Researcher: A leucine on one of the target's strands lies against several binder side chains at once. The target is the capsular polysaccharide assembling protein CapF C-terminal domain-containing protein from Planctomycetota, and the binder is a 73-residue minibinder.

Target sequence: MKKASEEPRVIRVHDPLQTWRDGRGWGTNPLKMTGDAEFAPGSLHVVSLKPGAVRGNHHHPDSMEWMLVCDGPAELAWMPVGETEIVRELIAADDPALFRIPPATGHAIRNLATHDITVVSFSNAREPAQVRCVPPLIAGQ

Starting binder: MVKVKKVGKDYYLVIHEDKPYGALISEGKVFVYKTKYRNRRYIELLSSSEVPEEVKEALREVAKKLGVEVTIV

Predicted complex (target, then binder):
């Protein structure tokens, strides 16, 4: 399906994200937000980013990724393989965001906050293949 | 002439001389970007020195109305 795309196919799911929130904080269940009632993740990982840190700068040629950015301010950058324009999106503090990232889409995340942030990602694939973006979409560590 | 519109949670669109600038006001910081989108998406984040003074003044007024002190980064 090669429909001409004028926009990146990365989607910020349920903007704003559906959460339960009270005086203790917030919670969400991103596995219920894939659009597939029978979805079962093949893999899940959790990472932290210190202030200024960059993670990602890769793509997954054959798998989908859902990336939950738990806090901000942060920057997500992406570029589908074969394209040359990097699209970037800011995530505000205390405004957690879930991104659906299609296969073969370069992506990277940078923590713009002065505190650590956590990113939770899951995929339909058990062991998603990774291909490094050269050059990186966001320079730095 | 400067026009300001809120376009999401903590996101603002500022039009100056028919050019759109986006801004995120978060945790005492203002991130300003040059955009062809009318939301939080952008091609380039601007340093404070790259932001027109009229745009900075408009964003400081937004922050003042929100009751927050900010630094344009």
């Amino acid at each position: 399906m090669k429909k001409a795309s004028e926009e990146p196919r990365v989607i910020r799911v349920h903007d704003p994200l559906q959460t339960w929130r009270d005086g203790r904080g917030w919670g969400t269940n991103p596995l219920k937000m894939t659009g597939d009632a029978e979805f079962a993740p093949g893999s899940l990982h959790v990472v932290s980013l210190k202030p200024g840190a960059v993670r990602g700068n890769h793509h997954h040629p054959d798998s989908m990724e859902w990336m939950l950015v738990c806090d901000g301010p942060a920057e997500l950058a992406w570029m589908p393989v074969g394209e040359t324009e990097i699209v970037r999106e800011l995530i505000a503090a205390d405004d957690p965001a879930l991104f659906r990232i299609p296969p073969a889409t370069g992506h990277a995340i940078r923590n713009l906050a002065t505190h650590d942030i956590t990113v939770v990602s899951f995929s339909n694939a058990r062991e998603p293949a990774q291909v490094r973006c050269v050059p990186p979409l966001i320079a730095g560590q | 002439m400067v026009k300001v519109k809120k376009v999401g949670k903590d996101y603002y669109l500022v039009i100056h001389e028919d050019k759109p600038y986006g801004a995120l006001i978060s945790e005492g910081k203002v991130f300003v970007y040059k955009t062809k989108y009318r939301n939080r998406r952008y091609i380039e984040l601007l340093s404070s020195s790259e932001v027109p003074e009229e745009v900075k003044e408009a964003l400081r007024e937004v922050a003042k109305k929100l009751g927050v002190e900010v630094t344009i980064v």

Modeller: That is target Leu90, whose strand pairs with the binder's fifth strand. All structures and outcomes here are model predictions, untested by experiment.

Researcher: What is the verdict on Lys29Leu: tighter, looser or the same binding?

Modeller: The same, by prediction. On the binder's fourth strand, lysine only grazes target Leu112 and Thr114, and leucine grazes just Leu112. Little is at stake either way, and Lys29 stays.

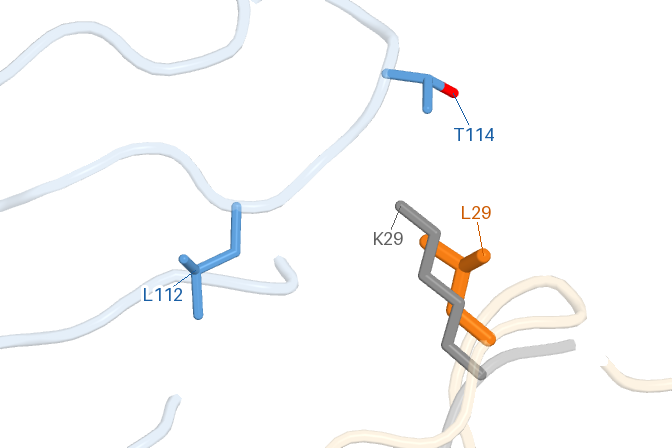
Lys29Leu near target Leu112 and Thr114, with the old side chain gray, the new one orange and target residues blue. Each close-up shows one of several predicted models, with close polar atoms joined by dashes; some don't hold up in repeat predictions, and the text doesn't count them.

Researcher: Does Lys9Arg reduce binding?

Modeller: No, predicted binding holds. Both residues rest against target Asp95 from a binder loop. Arginine adds hydrogen bonds to the backbone of target Ala93 and Asp94, but they bring no clear benefit, so the change is dropped.

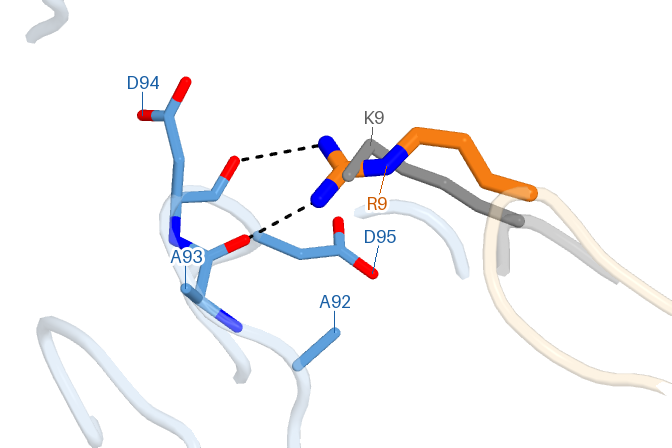
Lys9Arg beside target Ala93, Asp94 and Asp95.

Researcher: What does Arg40Met do to affinity?

Modeller: It lowers the predicted affinity. This loop arginine forms salt bridges with target Asp15 and Glu89. Methionine keeps the backbone bond to target Leu90 and packs against it, but cannot pair with acids, which probably explains the loss. Arg40 stays.

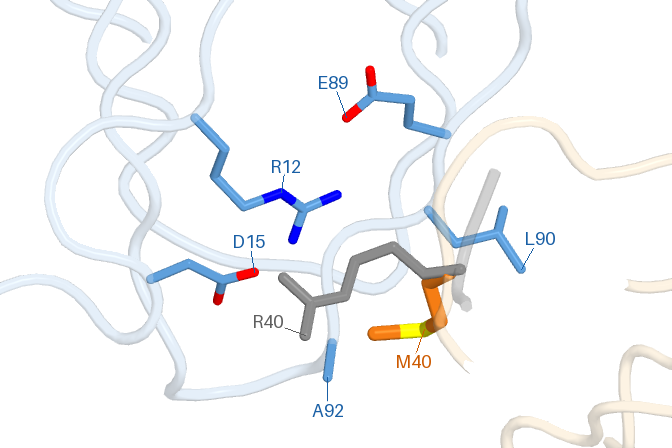
Arg40Met with target Arg12, Asp15, Glu89 and Leu90.

Researcher: Does Lys29Arg give the target a stronger partner?

Modeller: Yes, a stronger one in the model. Arginine hydrogen-bonds to the backbone of target Leu112, a reach that neither lysine nor leucine achieves. That seems to outweigh binder Arg40 losing its salt bridge to Glu89. This becomes the best design so far.

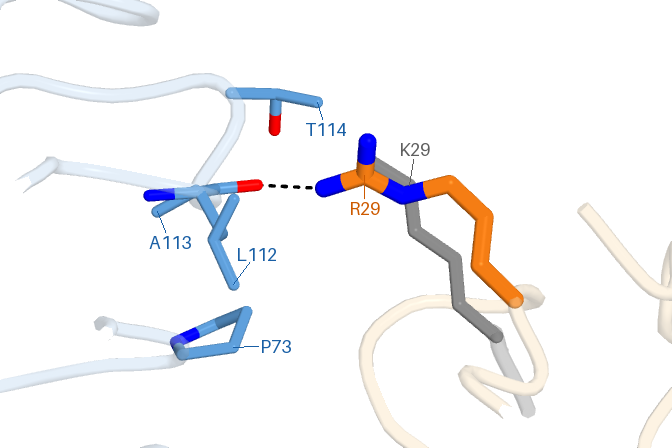
Lys29Arg beside target Leu112, Ala113 and Thr114.

Researcher: If that design acquires Glu27Gly, which way does binding move?

Modeller: Downward, the prediction says. In this design, the loop glutamate lies against target Ala113 and hydrogen-bonds to His115 and the Thr114 backbone. Glycine makes no lasting contact, and binder Lys9 and Ser26 lose contacts too, so the loop may be less well seated. Glu27 stays.

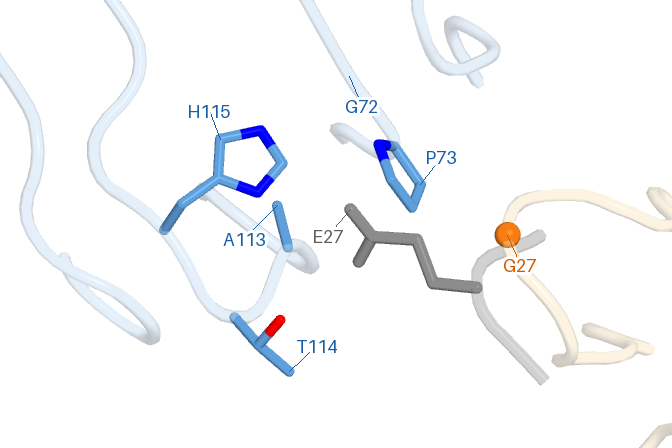
Glu27Gly facing target Ala113, Thr114 and His115.

Researcher: Is binding tighter, looser or unchanged with Tyr11Lys?

Modeller: Tighter, as modelled, and the change is kept. On the binder's second strand, tyrosine covers target Leu90 and Ala92 and bonds to the backbone from Leu90 to Ala92. Lysine retains only the Leu90 bond and sits near the like-charged target Arg12, so the gain may arise elsewhere. Binder Tyr33 now hydrogen-bonds to target Glu75, binder Asp10 meets Ala92, and binder Arg40 is no longer close to Arg12.

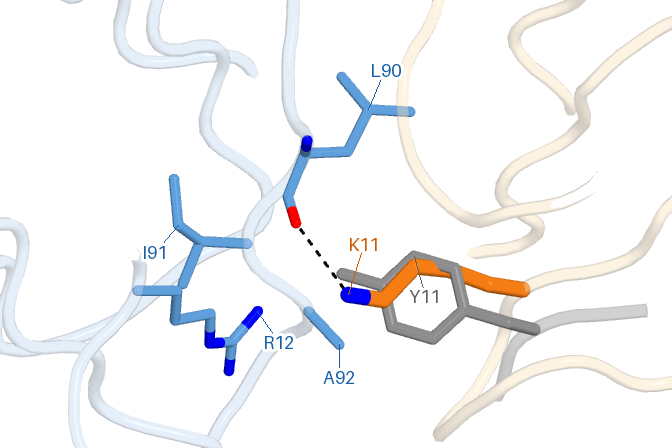
Tyr11Lys with target Arg12, Leu90, Ile91 and Ala92.

Researcher: Does Asp10Ser weaken binding?

Modeller: Yes, it is predicted to. The loop aspartate sits against target Ala92, which the smaller serine only brushes. Neighbouring binder Lys9 also loses Ala92 and shifts its hydrogen bond from the Ala93 backbone to that of Asp94. Aspartate may help position this loop, and it stays.

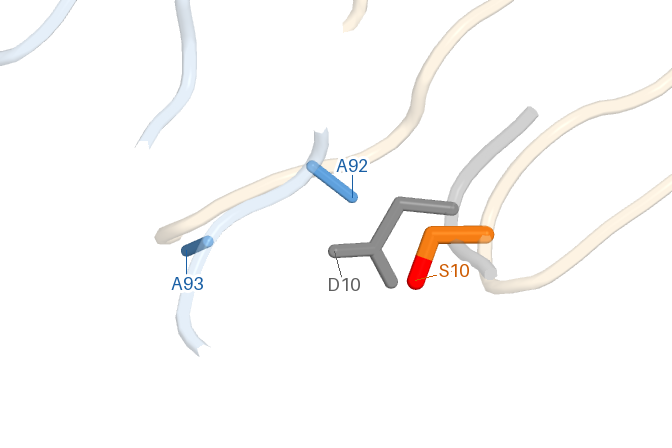
Asp10Ser next to target Ala92 and Ala93.

Researcher: How does Tyr33Leu affect affinity?

Modeller: Computed affinity falls. From the binder's fourth strand, tyrosine spans target Glu75, Arg88 and Leu90 and hydrogen-bonds to Glu75. Leucine, shorter and nonpolar, reaches only Leu90, which is the likely cost. The change is set aside.

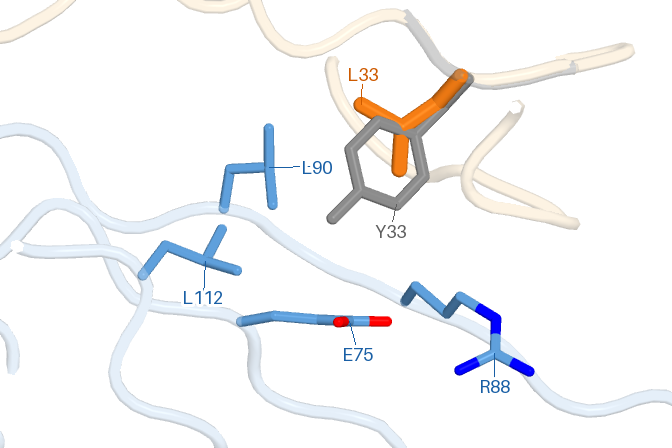
Tyr33Leu with target Glu75, Arg88 and Leu90.

Researcher: Does Asp10Ala make a stronger partner than the best design so far?

Modeller: No, a weaker one is predicted. Like serine, alanine all but loses target Ala92, and binder Lys9 shifts in the same way. Two small replacements with the same effect suggest that aspartate's size or charge supports the loop, so it remains.

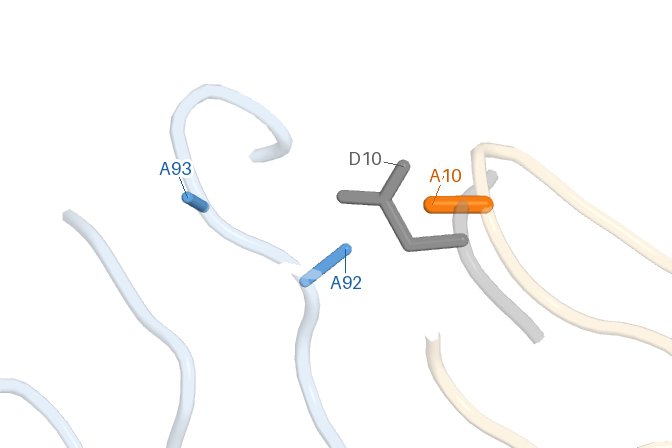
Asp10Ala next to target Ala92 and Ala93.

Researcher: Suppose we add Leu45Arg. Where does binding go?

Modeller: Upward, in the model, making this the best design so far. On the binder's fifth strand, leucine skims target Arg110, while arginine skims Arg88 and Leu112. No firm contact appears, so the contacts don't explain the gain.

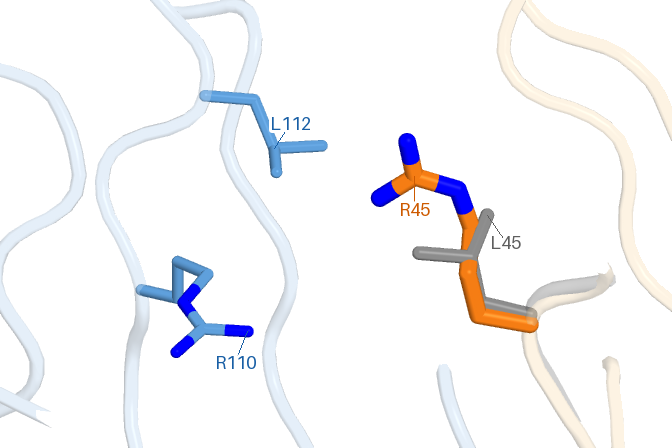
Leu45Arg near target Arg110 and Leu112.

Researcher: What is the verdict on Lys9Phe?

Modeller: Much looser predicted binding, so Lys9 stays. Lysine lies along target Ala92 and Asp95 and hydrogen-bonds to the Ala93 backbone. Phenylalanine touches all three but cannot make that bond. Since arginine is tolerated, this acidic target loop seems to prefer a flexible, positively charged donor.

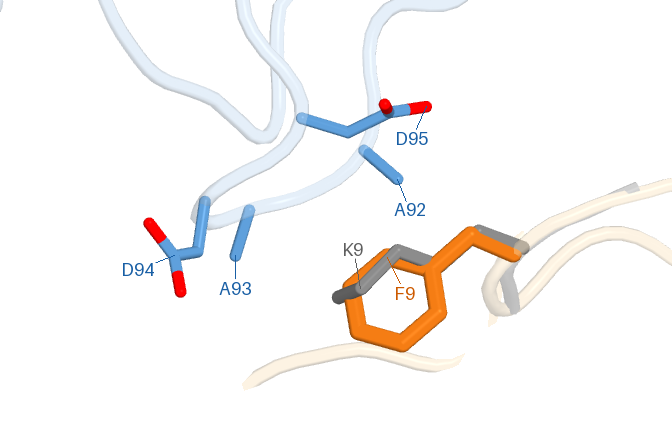
Lys9Phe against target Ala92, Ala93 and Asp95.

Researcher: Does Glu27Asn reduce binding?

Modeller: No, it is expected to hold. That is surprising, because glutamate's hydrogen bonds to target Thr114 and His115 and its packing on Ala113 give way to a faint touch on Thr114. Those bonds appear dispensable, although with no gain Glu27 stays.

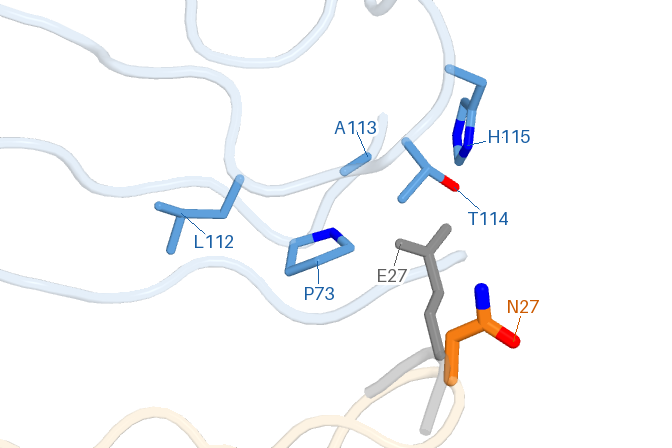
Glu27Asn facing target Ala113, Thr114 and His115.

Researcher: What does Leu24Trp do to affinity?

Modeller: It lowers it sharply, by prediction. From the binder's third strand, leucine nestles among target Pro73, Leu90 and Ala92. With tryptophan the model finds no reliable binding arrangement, so its contacts can't be read. The ring is plausibly too large for this nonpolar patch, and Leu24 stays.

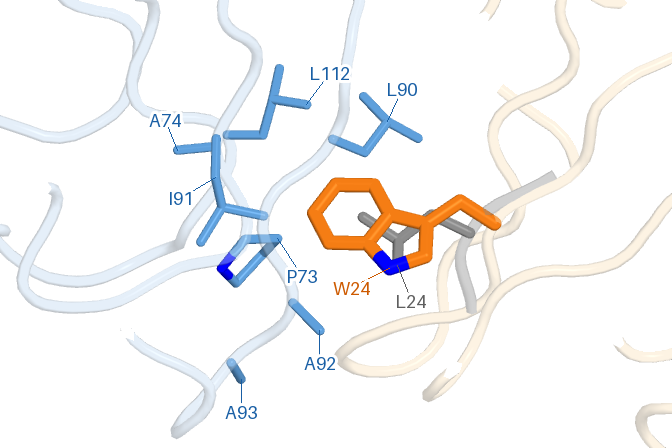
Leu24Trp with target Pro73, Leu90 and Ala92.

Researcher: Does the target get a stronger partner with Ile43Thr?

Modeller: Yes, a stronger one is predicted, and the change carries forward. Both residues keep the fifth strand's backbone bond to target Arg88. Threonine gives up isoleucine's contact with target Glu85, while binder Lys36 now packs against Glu85 and binder Lys11 against Leu90. A smaller, polar side chain may suit this acidic neighbourhood while still favoring a strand.

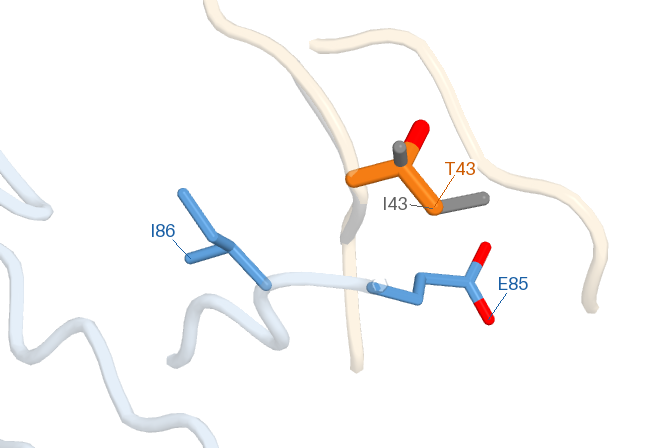
Ile43Thr beside target Glu85 and Ile86.

Researcher: If the best design so far takes Glu27Asp, which way does binding move?

Modeller: Most likely downward, by the model, so Glu27 stays. The shorter aspartate loses the hydrogen bonds and only grazes target Pro73 and Thr114, and binder Tyr37 loses its bond to target Glu85. Asparagine loses the same local bonds without penalty, so those alone don't explain it. A charge left without partners may contribute.

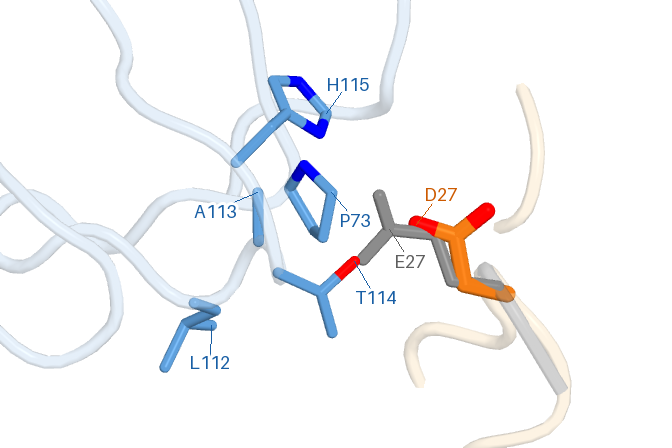
Glu27Asp near target Pro73, Thr114 and His115.

Researcher: Tighter, looser or the same with Tyr33Phe?

Modeller: Far looser, in the prediction, and the change is dropped. The ring still covers target Glu75, Arg88 and Leu90, but the hydroxyl and its bond to Glu75 are gone. Leucine also lacks that bond and also loses ground, which points to the hydroxyl. Phenylalanine may fare especially badly because it covers the acid without offering it a partner.

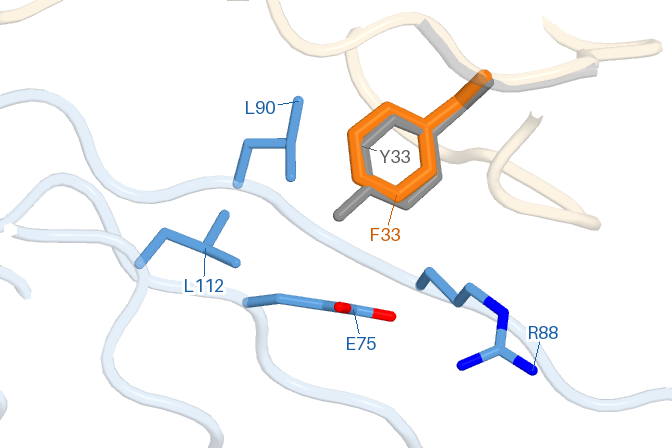
Tyr33Phe with target Glu75, Arg88 and Leu90.

Researcher: Does Tyr42His reduce binding?

Modeller: No, modelled binding holds. On the fifth strand, histidine keeps the backbone pairing with target Arg88 and the packing on Arg88 and Leu90, so either ring seems to serve. Binder Arg41 loses its bonds to target Val10 and Glu89, and binder Tyr37 its bond to Glu85, with no clear net cost. Tyr42 stays.

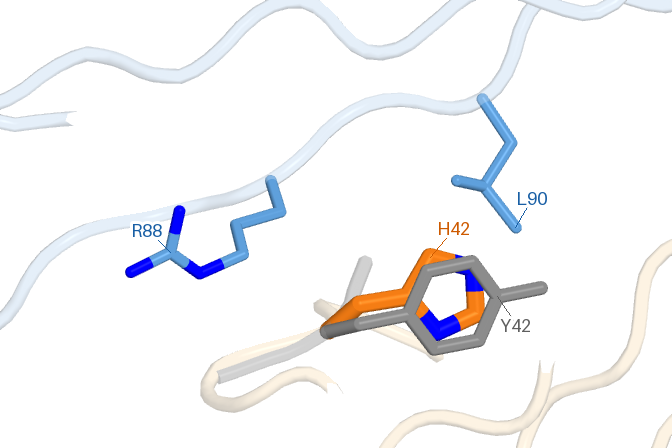
Tyr42His against target Arg88 and Leu90.

Researcher: Which design is best overall?

Modeller: The one carrying Tyr11Lys+Lys29Arg+Ile43Thr+Leu45Arg. It is predicted to bind far better than the start, and its interface is modelled with confidence.

Final sequence: MVKVKKVGKDKYLVIHEDKPYGALISEGRVFVYKTKYRNRRYTERLSSSEVPEEVKEALREVAKKLGVEVTIV

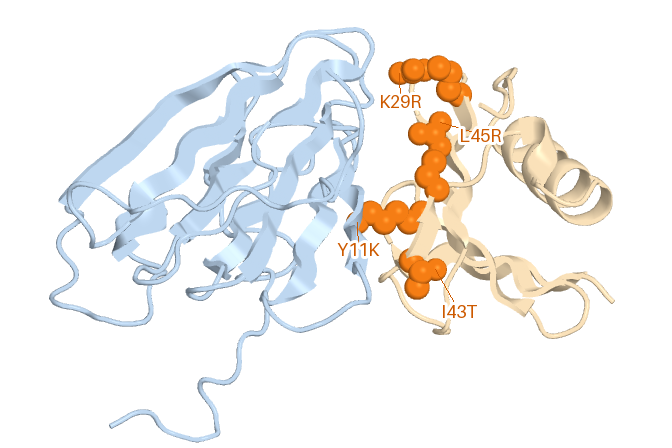
The final complex, with the target pale blue, the binder pale orange and the side chains that differ from the start as orange spheres.

Researcher: What does this target want from a binder?

Modeller: The predictions favor a binder strand paired with the backbone of target Arg88 through positions 42 and 43, with tyrosine or histidine at 42 and threonine over isoleucine at 43. Beside it, they favor a leucine-sized residue at 24 against target Pro73, Leu90 and Ala92, and a tyrosine at 33 whose hydroxyl reaches target Glu75.

Around that centre, they favor long, basic binder side chains: lysine or arginine at 9 by the acidic loop, Lys11 by the Leu90 backbone, Arg29 bonding to the Leu112 backbone and Arg40 pairing with target Asp15. Arginine at binder position 45 also helps, for unclear reasons. Aspartate is preferred at 10, and glutamate or asparagine at 27.

They disfavor tryptophan at 24, nonpolar replacements at 9, 33 and 40, smaller residues at 10, and glycine or aspartate at 27.